What makes an antibody Fv better against the sulfur carrier protein ThiS, one mutant at a time

The target is ThiS, a bacterial sulfur carrier protein, with this sequence: MIRVNDKFTVRWRPGMTIRDLLNELKFTFPRLVIAVNGEVIPRDDWETYELQDGDEVKVIHMTAGG
The starting antibody Fv, heavy and light chains, with residues numbered sequentially along each chain: VH: QVQLVQSGAEVKKPGSSVKVSCKASGGSILVQNISWVRQAPGQGLEWMGWITLFRDQRNYAQKFQGRVIITADESSNTAYMELNSLKSEDTAVYYCAKHLITRNNPNSKHGVHVLDIWGQGTMVTVSS VL: DIVLTQTPLSLPVSLGDQASISCRSSQSLVDDDGDTVLHWYLQKPGQSPKLLIYKASSRFSGVPDRFSGSGSGTDFTLKISRVEAEDLGVYFCSQNLVDNIFTFGAGTKLELK

This is the structural model for those sequences.
Amino acid sequence: MIRVNDKFTVRWRPGMTIRDLLNELKFTFPRLVIAVNGEVIPRDDWETYELQDGDEVKVIHMTAGG
Amino acid sequence: QVQLVQSGAEVKKPGSSVKVSCKASGGSILVQNISWVRQAPGQGLEWMGWITLFRDQRNYAQKFQGRVIITADESSNTAYMELNSLKSEDTAVYYCAKHLITRNNPNSKHGVHVLDIWGQGTMVTVSS
Amino acid sequence: DIVLTQTPLSLPVSLGDQASISCRSSQSLVDDDGDTVLHWYLQKPGQSPKLLIYKASSRFSGVPDRFSGSGSGTDFTLKISRVEAEDLGVYFCSQNLVDNIFTFGAGTKLELK
Repeated sequence: MIRVNDKFTVRWRPGMTIRDLLNELKFTFPRLVIAVNGEVIPRDDWETYELQDGDEVKVIHMTAGG
Repeated sequence: QVQLVQSGAEVKKPGSSVKVSCKASGGSILVQNISWVRQAPGQGLEWMGWITLFRDQRNYAQKFQGRVIITADESSNTAYMELNSLKSEDTAVYYCAKHLITRNNPNSKHGVHVLDIWGQGTMVTVSS
Repeated sequence: DIVLTQTPLSLPVSLGDQASISCRSSQSLVDDDGDTVLHWYLQKPGQSPKLLIYKASSRFSGVPDRFSGSGSGTDFTLKISRVEAEDLGVYFCSQNLVDNIFTFGAGTKLELK
């Protein structure tokens, strides 16, 4: 299980990336900042960064200006 | 994919300073980790330091502590490296490079950083 | 600082040869999570360095399978099974085990005989 924003969980599977998580959550906002276990992971790395069971993910939606 | 384009070549006198720019496109500099690496003519690679703007964190190689200032500006999407008190030994090509944070070890809790995208390099020549 | 020692410093080859490049670390490069924080870069003449291998043995995207990395702890090897002209250049090993402070080996120049 992956914990998201201290509010809900998503089922983890082997090979699940940050991109896969965002697709399952339908988070398509253009200005997202993602942190995994306290480390900010840039958008370019979401396709290859694999999540693990028990991970804590923070999804930060940045509005206009940043 | 992020791309990094650096400012042009510079010729400097000993004792002066240089500030090299590294403009990002295809992604925001705010969340990138940017390293600066230099290479003297015919020599190997020497890491100078890195910055992450989102966390306002910087780390400098001990050799450059006190002489190097690494900054970034979100509005221009540009990172900068300033080297002060230049000596002839500082003649080198200066590269910026972004960190790829990769994680594929099931036992890991943190990503491993590697330098995947490099700027084209900026030649800085220090001569009297 | 963690010192990386590359051997040889120059490696003359013929096209089609197998090539092997060594990198030895002054201390173990295994982090607290069990990852090996040792990477390989190629700098072709007149170009910026490019990532080849990360975490000792993982090929970066687009890197041909004739490149392989191996090793553990302190001793690492990069192998090229059949050298092609595009493989010529300088190979650097690198580590960033402690606080993402990077160091590089001195480089190995792969060149034609």
Every structure and every effect on binding described here was computed by a prediction model, and none of it was measured at the bench.

The first mutant has two heavy-chain edits, asparagine in place of Arg103 and leucine in place of His110, both in CDR-H3. Computed binding goes down sharply, so the working design stays as it was. Before the edits, heavy Arg103 lies against target Tyr49 and Gln52, forms a salt bridge with target Asp55 and shares a backbone-to-backbone hydrogen bond with target Glu50. Heavy His110 has only slight contact with target Asn37, Glu39 and Tyr49. With both edits in, the model no longer settles on a placement against ThiS. Asparagine has no charge to offer Asp55, which probably matters, but the two edits were made together and can't be separated here.

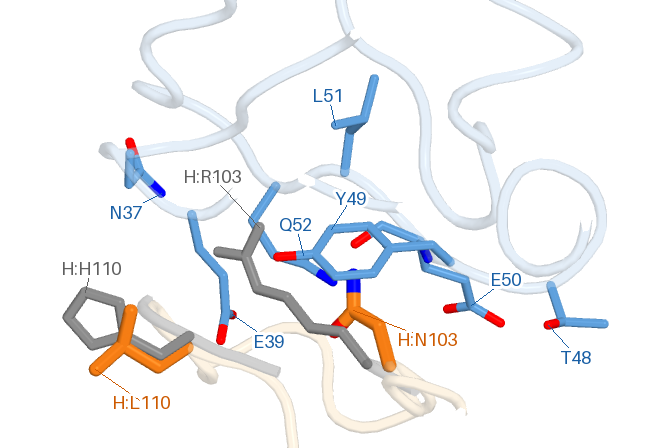
Asparagine in place of heavy Arg103 and leucine in place of heavy His110, laid onto the earlier design's pose near target Tyr49, Glu50 and Gln52, with the old side chains gray, the new ones orange and the target's residues blue. Only one of the repeated predictions is pictured each time, with dashes for its possible hydrogen bonds; some don't hold up in repeat predictions, and the text doesn't count them.

The next mutant carries a single edit, arginine in place of Lys98 in heavy CDR-H3. It underperforms the working design in silico and is not kept. Heavy Lys98 rests against target Asp44 and forms a salt bridge with target Asp45. Arginine keeps the salt bridge but loses the contact with Asp44. Since both side chains are positively charged, charge alone can't explain the drop; the larger arginine head group may simply fit less well beside this pair of acids.

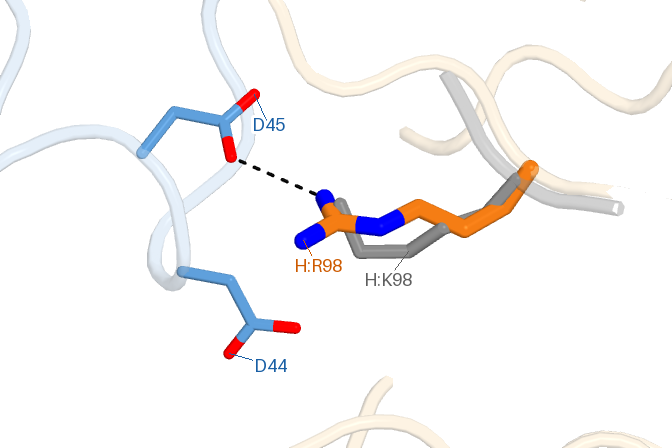
Arginine in place of heavy Lys98, beside target Asp44 and Asp45.

Then comes tyrosine in place of Gly111, again in heavy CDR-H3 and again alone. The edit is predicted to be very harmful, and the working design is unchanged. Heavy Gly111 has no side chain, and what it gives the interface is a backbone hydrogen bond to target Glu39. With tyrosine there, the model finds no dependable placement. The likely reason is size: a bulky ring now has to fit where there was only a hydrogen atom.

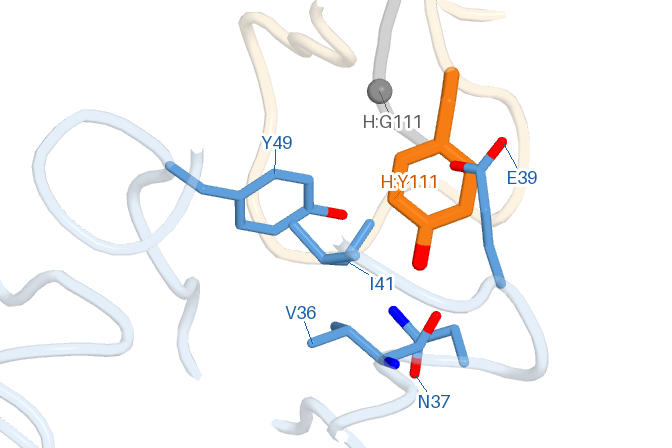
Tyrosine in place of heavy Gly111, laid onto the earlier design's pose near target Asn37, Glu39 and Tyr49.

The next mutant combines three edits: serine in place of Asn105 and phenylalanine in place of His110, both in heavy CDR-H3, and valine in place of Ile101 in light CDR-L3. Predicted binding is stronger, and all three edits are carried forward. Heavy Asn105 has only a glancing contact with target Gln52, whereas Ser105 makes a backbone hydrogen bond to it. Heavy His110 also has little contact, whereas Phe110 lies against target Asn37, and its neighbor heavy Lys109 now touches Asn37 too. The light-chain position has no steady contact with ThiS either before or after, so the heavy-chain edits look like the likelier source of the gain, though nothing here tells them apart.

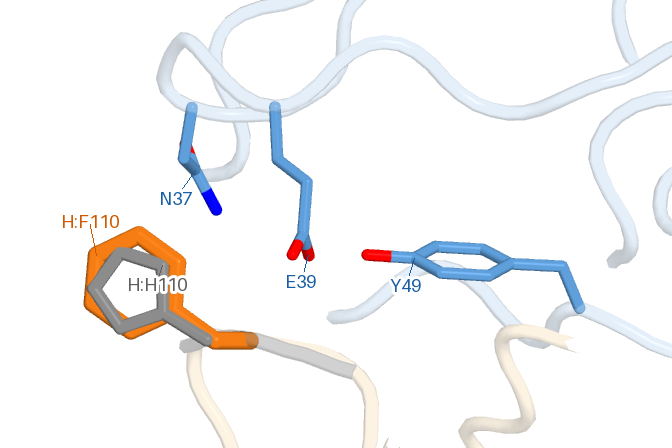
Phenylalanine in place of heavy His110, near target Asn37, Glu39 and Tyr49.

Two more heavy-chain edits go onto that design: leucine in place of Gln32 in CDR-H1 and lysine in place of Arg55 in CDR-H2. The pair is computed to be favorable, and both edits join the working design. Heavy Gln32 sits against target Pro42, and Leu32 holds the same contact. Heavy Arg55 uses its side chain to hydrogen bond to the backbone of target Gly38, and Lys55 does likewise. Heavy Ile101 loses its contact with Pro42 along the way. With the contacts this similar, the contact list doesn't explain the gain; one plausible contribution is that greasy leucine suits proline better than polar glutamine does.

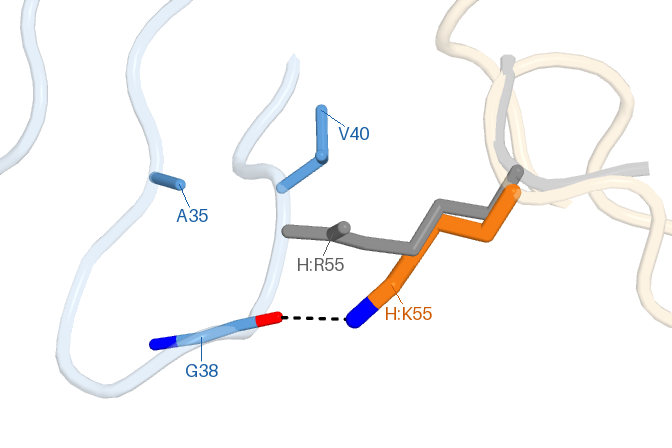
Lysine in place of heavy Arg55, near target Ala35, Gly38 and Val40.

Another mutant changes three heavy-chain positions at once: alanine in place of Val31 in CDR-H1, histidine in place of Phe54 in CDR-H2, and histidine in place of Leu100 in CDR-H3. Computed binding falls a long way, and none of the three is kept. Heavy Val31 covers target Val33, Val40 and Pro42, but Ala31 only grazes Val40 and Pro42. Heavy Phe54 lies on Val33 and Val40, and His54 keeps only Val40. Meanwhile His100 actually adds a hydrogen bond to target Asp45. The thinner greasy contact around Val33 and Val40 is the most likely cause, although the three edits can't be scored separately.

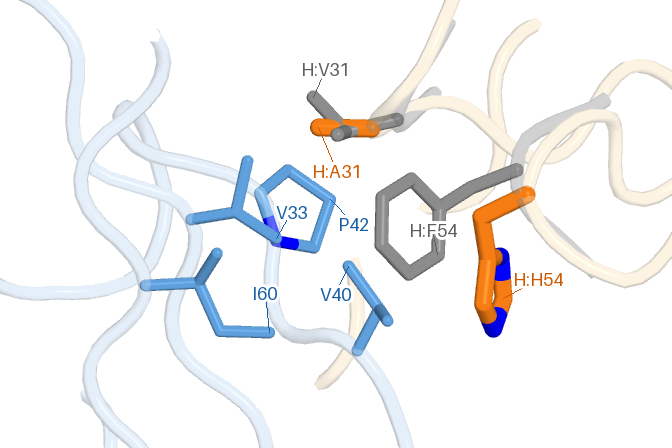
Alanine in place of heavy Val31 and histidine in place of heavy Phe54, near target Val33, Val40, Pro42 and Ile60.

Tyrosine in place of Leu32, in heavy CDR-H1, is the only edit in the next mutant. It is predicted to be harmless, with binding about level, so the working design keeps its leucine. Tyr32 still covers target Pro42 and also reaches target Asp44, with a hydrogen bond. Heavy Phe54 picks up target Ile60, but heavy Val2 loses its backbone hydrogen bond to Asp44. The gains and the loss may roughly cancel.

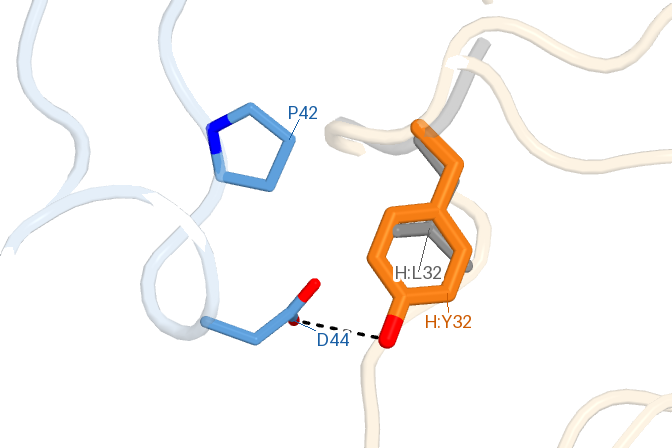
Tyrosine in place of heavy Leu32, near target Pro42 and Asp44.

Back in heavy CDR-H3, one mutant has isoleucine in place of Arg103 and serine in place of Pro106. Predicted binding is much weaker, and the working design stands. Heavy Pro106 has only a light contact with target Gln52, while Arg103 still has its salt bridge with target Asp55 and its contacts with Tyr49 and Gln52. The model can't place the edited antibody reliably. Isoleucine is bulky enough to fill space but has no charge for Asp55, which is a reasonable explanation, with the caveat that Pro106 changed as well.

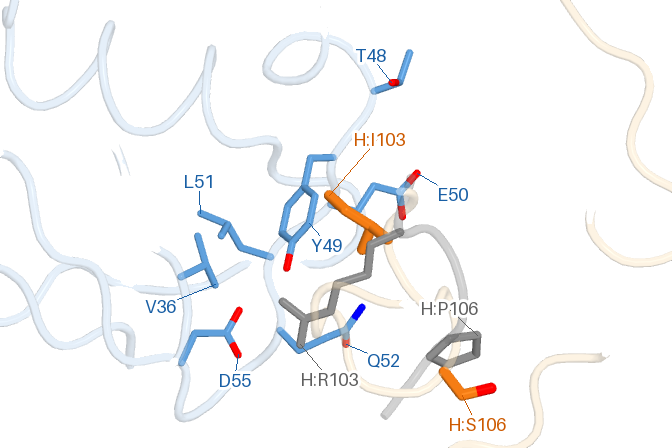
Isoleucine in place of heavy Arg103 and serine in place of heavy Pro106, laid onto the earlier design's pose near target Tyr49, Gln52 and Asp55.

A further CDR-H3 mutant has three heavy-chain edits: tyrosine in place of Arg103, histidine in place of Asn104 and serine in place of Asn107. The combination is computed to be strongly unfavorable and is dropped. Besides the contacts of Arg103, it puts at stake heavy Asn104's contact with target Glu50 and heavy Asn107's backbone hydrogen bond to target Gln52. No trustworthy placement remains, so the model can't show which contacts survive, and the blame can't be divided among the three.

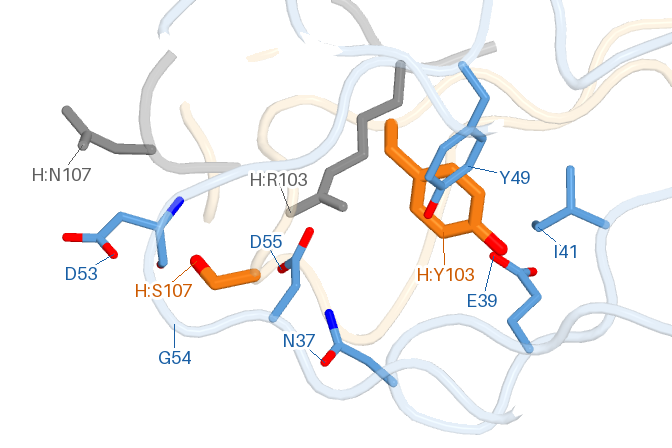
Tyrosine in place of heavy Arg103 and serine in place of heavy Asn107, laid onto the earlier design's pose near target Tyr49, Asp53 and Asp55.

The same tyrosine in place of Arg103 returns in a mutant that also has alanine in place of Leu30 in heavy CDR-H1 and threonine in place of Ser105 in CDR-H3. It falls far behind the working design in silico, which therefore doesn't change. Heavy Leu30 only brushes target Met62, and Ser105 contributes its backbone hydrogen bond to target Gln52. Once more the model has no firm placement to offer. Losing the arginine's charge is the shared feature with the earlier mutants at this position, but this mutant doesn't isolate it.

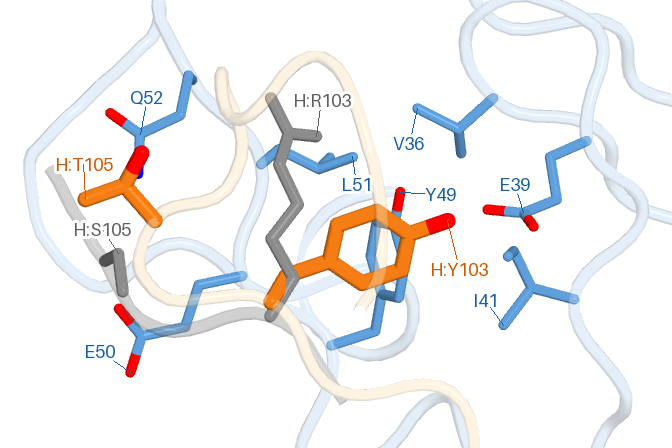
Tyrosine in place of heavy Arg103 and threonine in place of heavy Ser105, laid onto the earlier design's pose near target Tyr49, Glu50 and Gln52.

Next, three heavy-chain edits go in together: isoleucine in place of Val31, threonine in place of Arg103 and aspartate in place of Ser105. Computed binding drops steeply, and the working design is kept. The placement is lost again. Threonine removes a positive charge that faced target Asp55, and aspartate adds a negative one to a loop that already lies near the target's acids, so charge probably works against this mutant twice. The effect of isoleucine at position 31 can't be read from it.

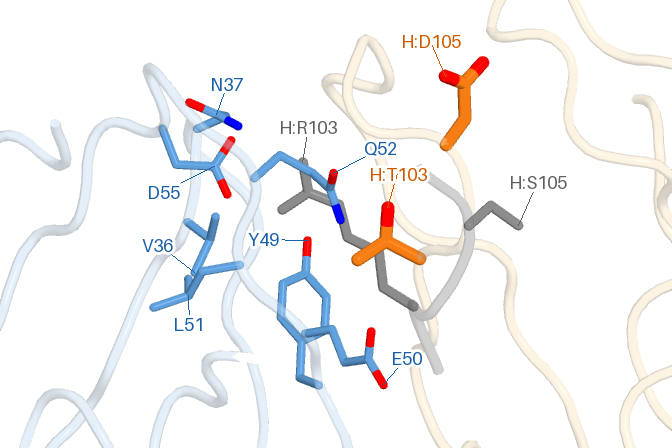
Threonine in place of heavy Arg103 and aspartate in place of heavy Ser105, near target Glu50, Gln52 and Asp55.

The next mutant leaves Arg103 alone and has tyrosine in place of Gly26 in heavy CDR-H1 and tryptophan in place of Ile101 in CDR-H3. The pair is predicted to be very harmful and goes no further. Heavy Gly26 comes only marginally near target Asp44. Heavy Ile101 is more involved, lying against target Glu39, Ile41 and Tyr49 with a backbone hydrogen bond to Asp45. No reliable placement survives. Both edits swap a smaller residue for a large aromatic one, so crowding is a fair guess, without saying which of them does the damage.

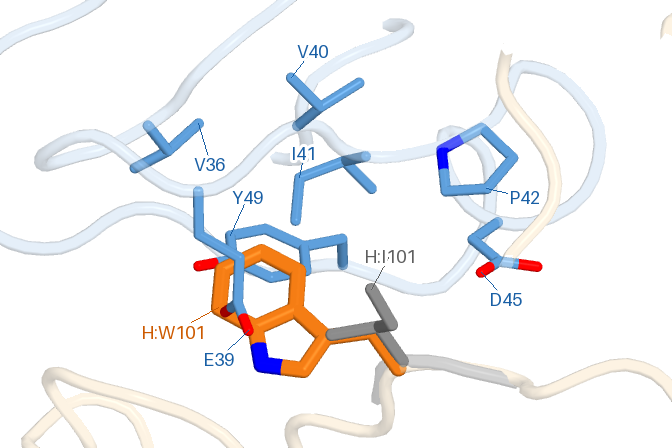
Tryptophan in place of heavy Ile101, laid onto the earlier design's pose near target Glu39, Ile41, Asp45 and Tyr49.

Now tyrosine in place of heavy Arg103 is tried by itself. Predicted binding is far weaker, and the working design keeps its arginine. This is the clean test that the earlier combinations lacked: this one edit is enough to cost the model its placement. Tyrosine can offer an aromatic ring to target Tyr49 and Gln52, but it can't form the salt bridge with Asp55, and that lost charge is the simplest explanation.

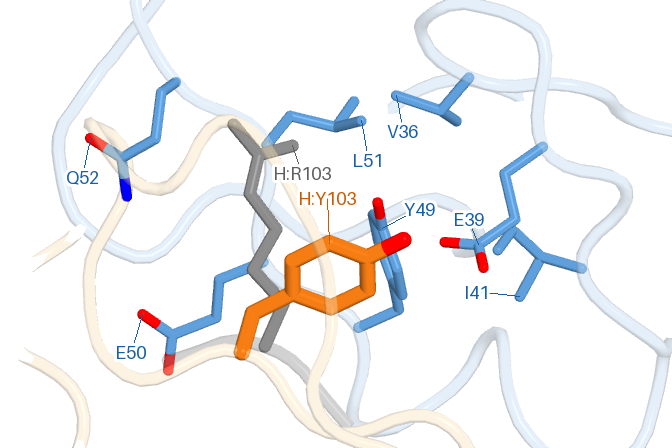
Tyrosine in place of heavy Arg103, laid onto the earlier design's pose near target Tyr49, Glu50 and Gln52.

Another mutant pairs phenylalanine in place of Leu30, in heavy CDR-H1, with threonine in place of Arg103. It too is far behind the working design in silico and is set aside. Leu30 has little contact to lose, just the edge of target Met62, while threonine is short and uncharged where Arg103 reaches Asp55. The model again fails to settle on a placement. Position 103 is the likelier culprit, though the leucine edit isn't cleared.

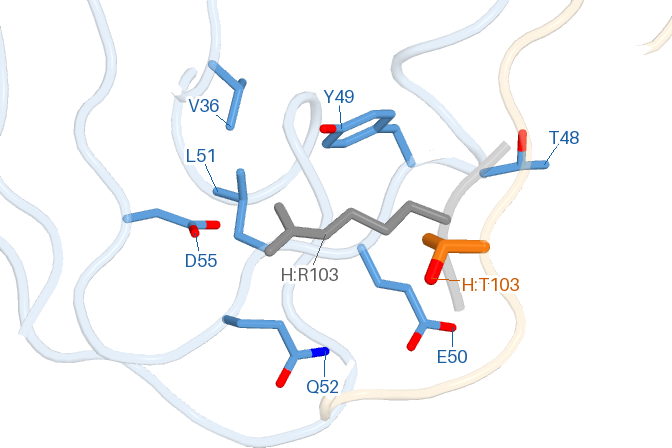
Threonine in place of heavy Arg103, laid onto the earlier design's pose near target Tyr49, Gln52 and Asp55.

Then there is lysine in place of Leu100, a single edit in heavy CDR-H3. Computed binding goes up, and the edit enters the working design. Heavy Leu100 merely rests against target Asp45, a poor match for a greasy side chain. Lys100 forms a salt bridge with Asp45 and a hydrogen bond to target Thr48. Heavy Ile101 regains Pro42, while Val31 loses it, and heavy Lys98 gives up its own salt bridge with Asp45. So the charge pairing moves from one lysine to another, and the added bond to Thr48 may help tip the balance.

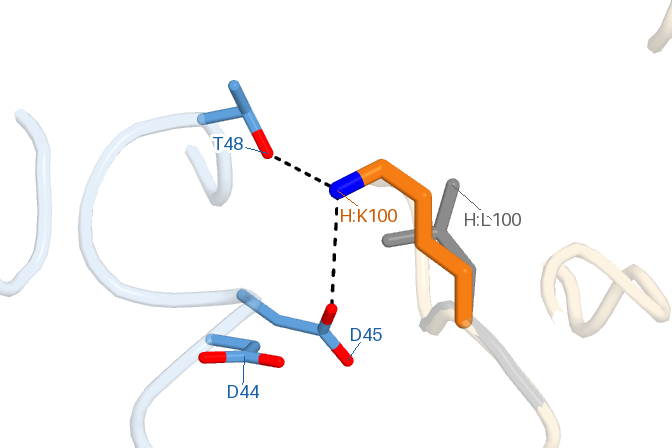
Lysine in place of heavy Leu100, near target Asp44, Asp45 and Thr48.

That mutant is the best design overall, and its predicted binding is far stronger than the starting antibody's. It carries heavy Leu32, Lys55, Lys100, Ser105 and Phe110, plus light Val101: VH: QVQLVQSGAEVKKPGSSVKVSCKASGGSILVLNISWVRQAPGQGLEWMGWITLFKDQRNYAQKFQGRVIITADESSNTAYMELNSLKSEDTAVYYCAKHKITRNSPNSKFGVHVLDIWGQGTMVTVSS VL: DIVLTQTPLSLPVSLGDQASISCRSSQSLVDDDGDTVLHWYLQKPGQSPKLLIYKASSRFSGVPDRFSGSGSGTDFTLKISRVEAEDLGVYFCSQNLVDNVFTFGAGTKLELK

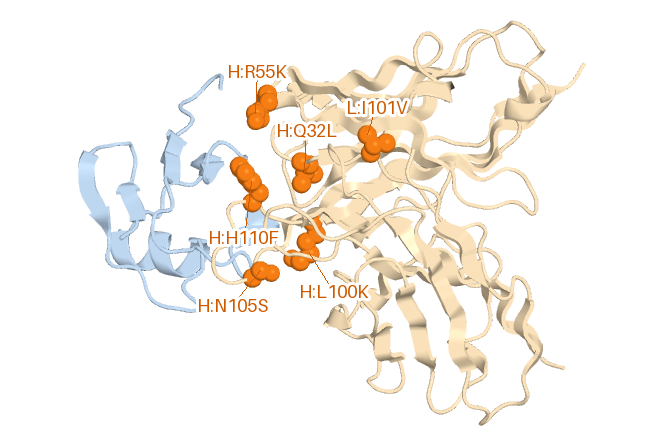
The whole final complex, with ThiS in pale blue, the antibody in pale orange and the side chains that differ from the start as orange spheres.

So what does ThiS want from a binder, going by these predictions? They favor a heavy chain that does nearly all the work, with CDR-H3 at the center. Keep arginine at 103, facing Asp55: asparagine, isoleucine, threonine and tyrosine all appear in mutants with much weaker computed binding, and tyrosine fails even alone. Put a lysine at 100 for Asp45 and Thr48. Lysine is also favored over arginine at 98, at least when leucine is at 100. Keep glycine at 111, where tyrosine is badly tolerated.

Around target Val33, Val40 and Pro42, the predictions favor greasy side chains, with Val31 and Phe54 the ones to hold on to, although their replacements were only tested together with other edits. Position 32 is more forgiving, since leucine and tyrosine come out level. Lys55 keeps the bond to Gly38, and Phe110 beside Asn37 looks useful, though both arrived with company. Be wary of tryptophan at 101 and of extra negative charge near the target's acids; both are suspicions from combined edits, not isolated results.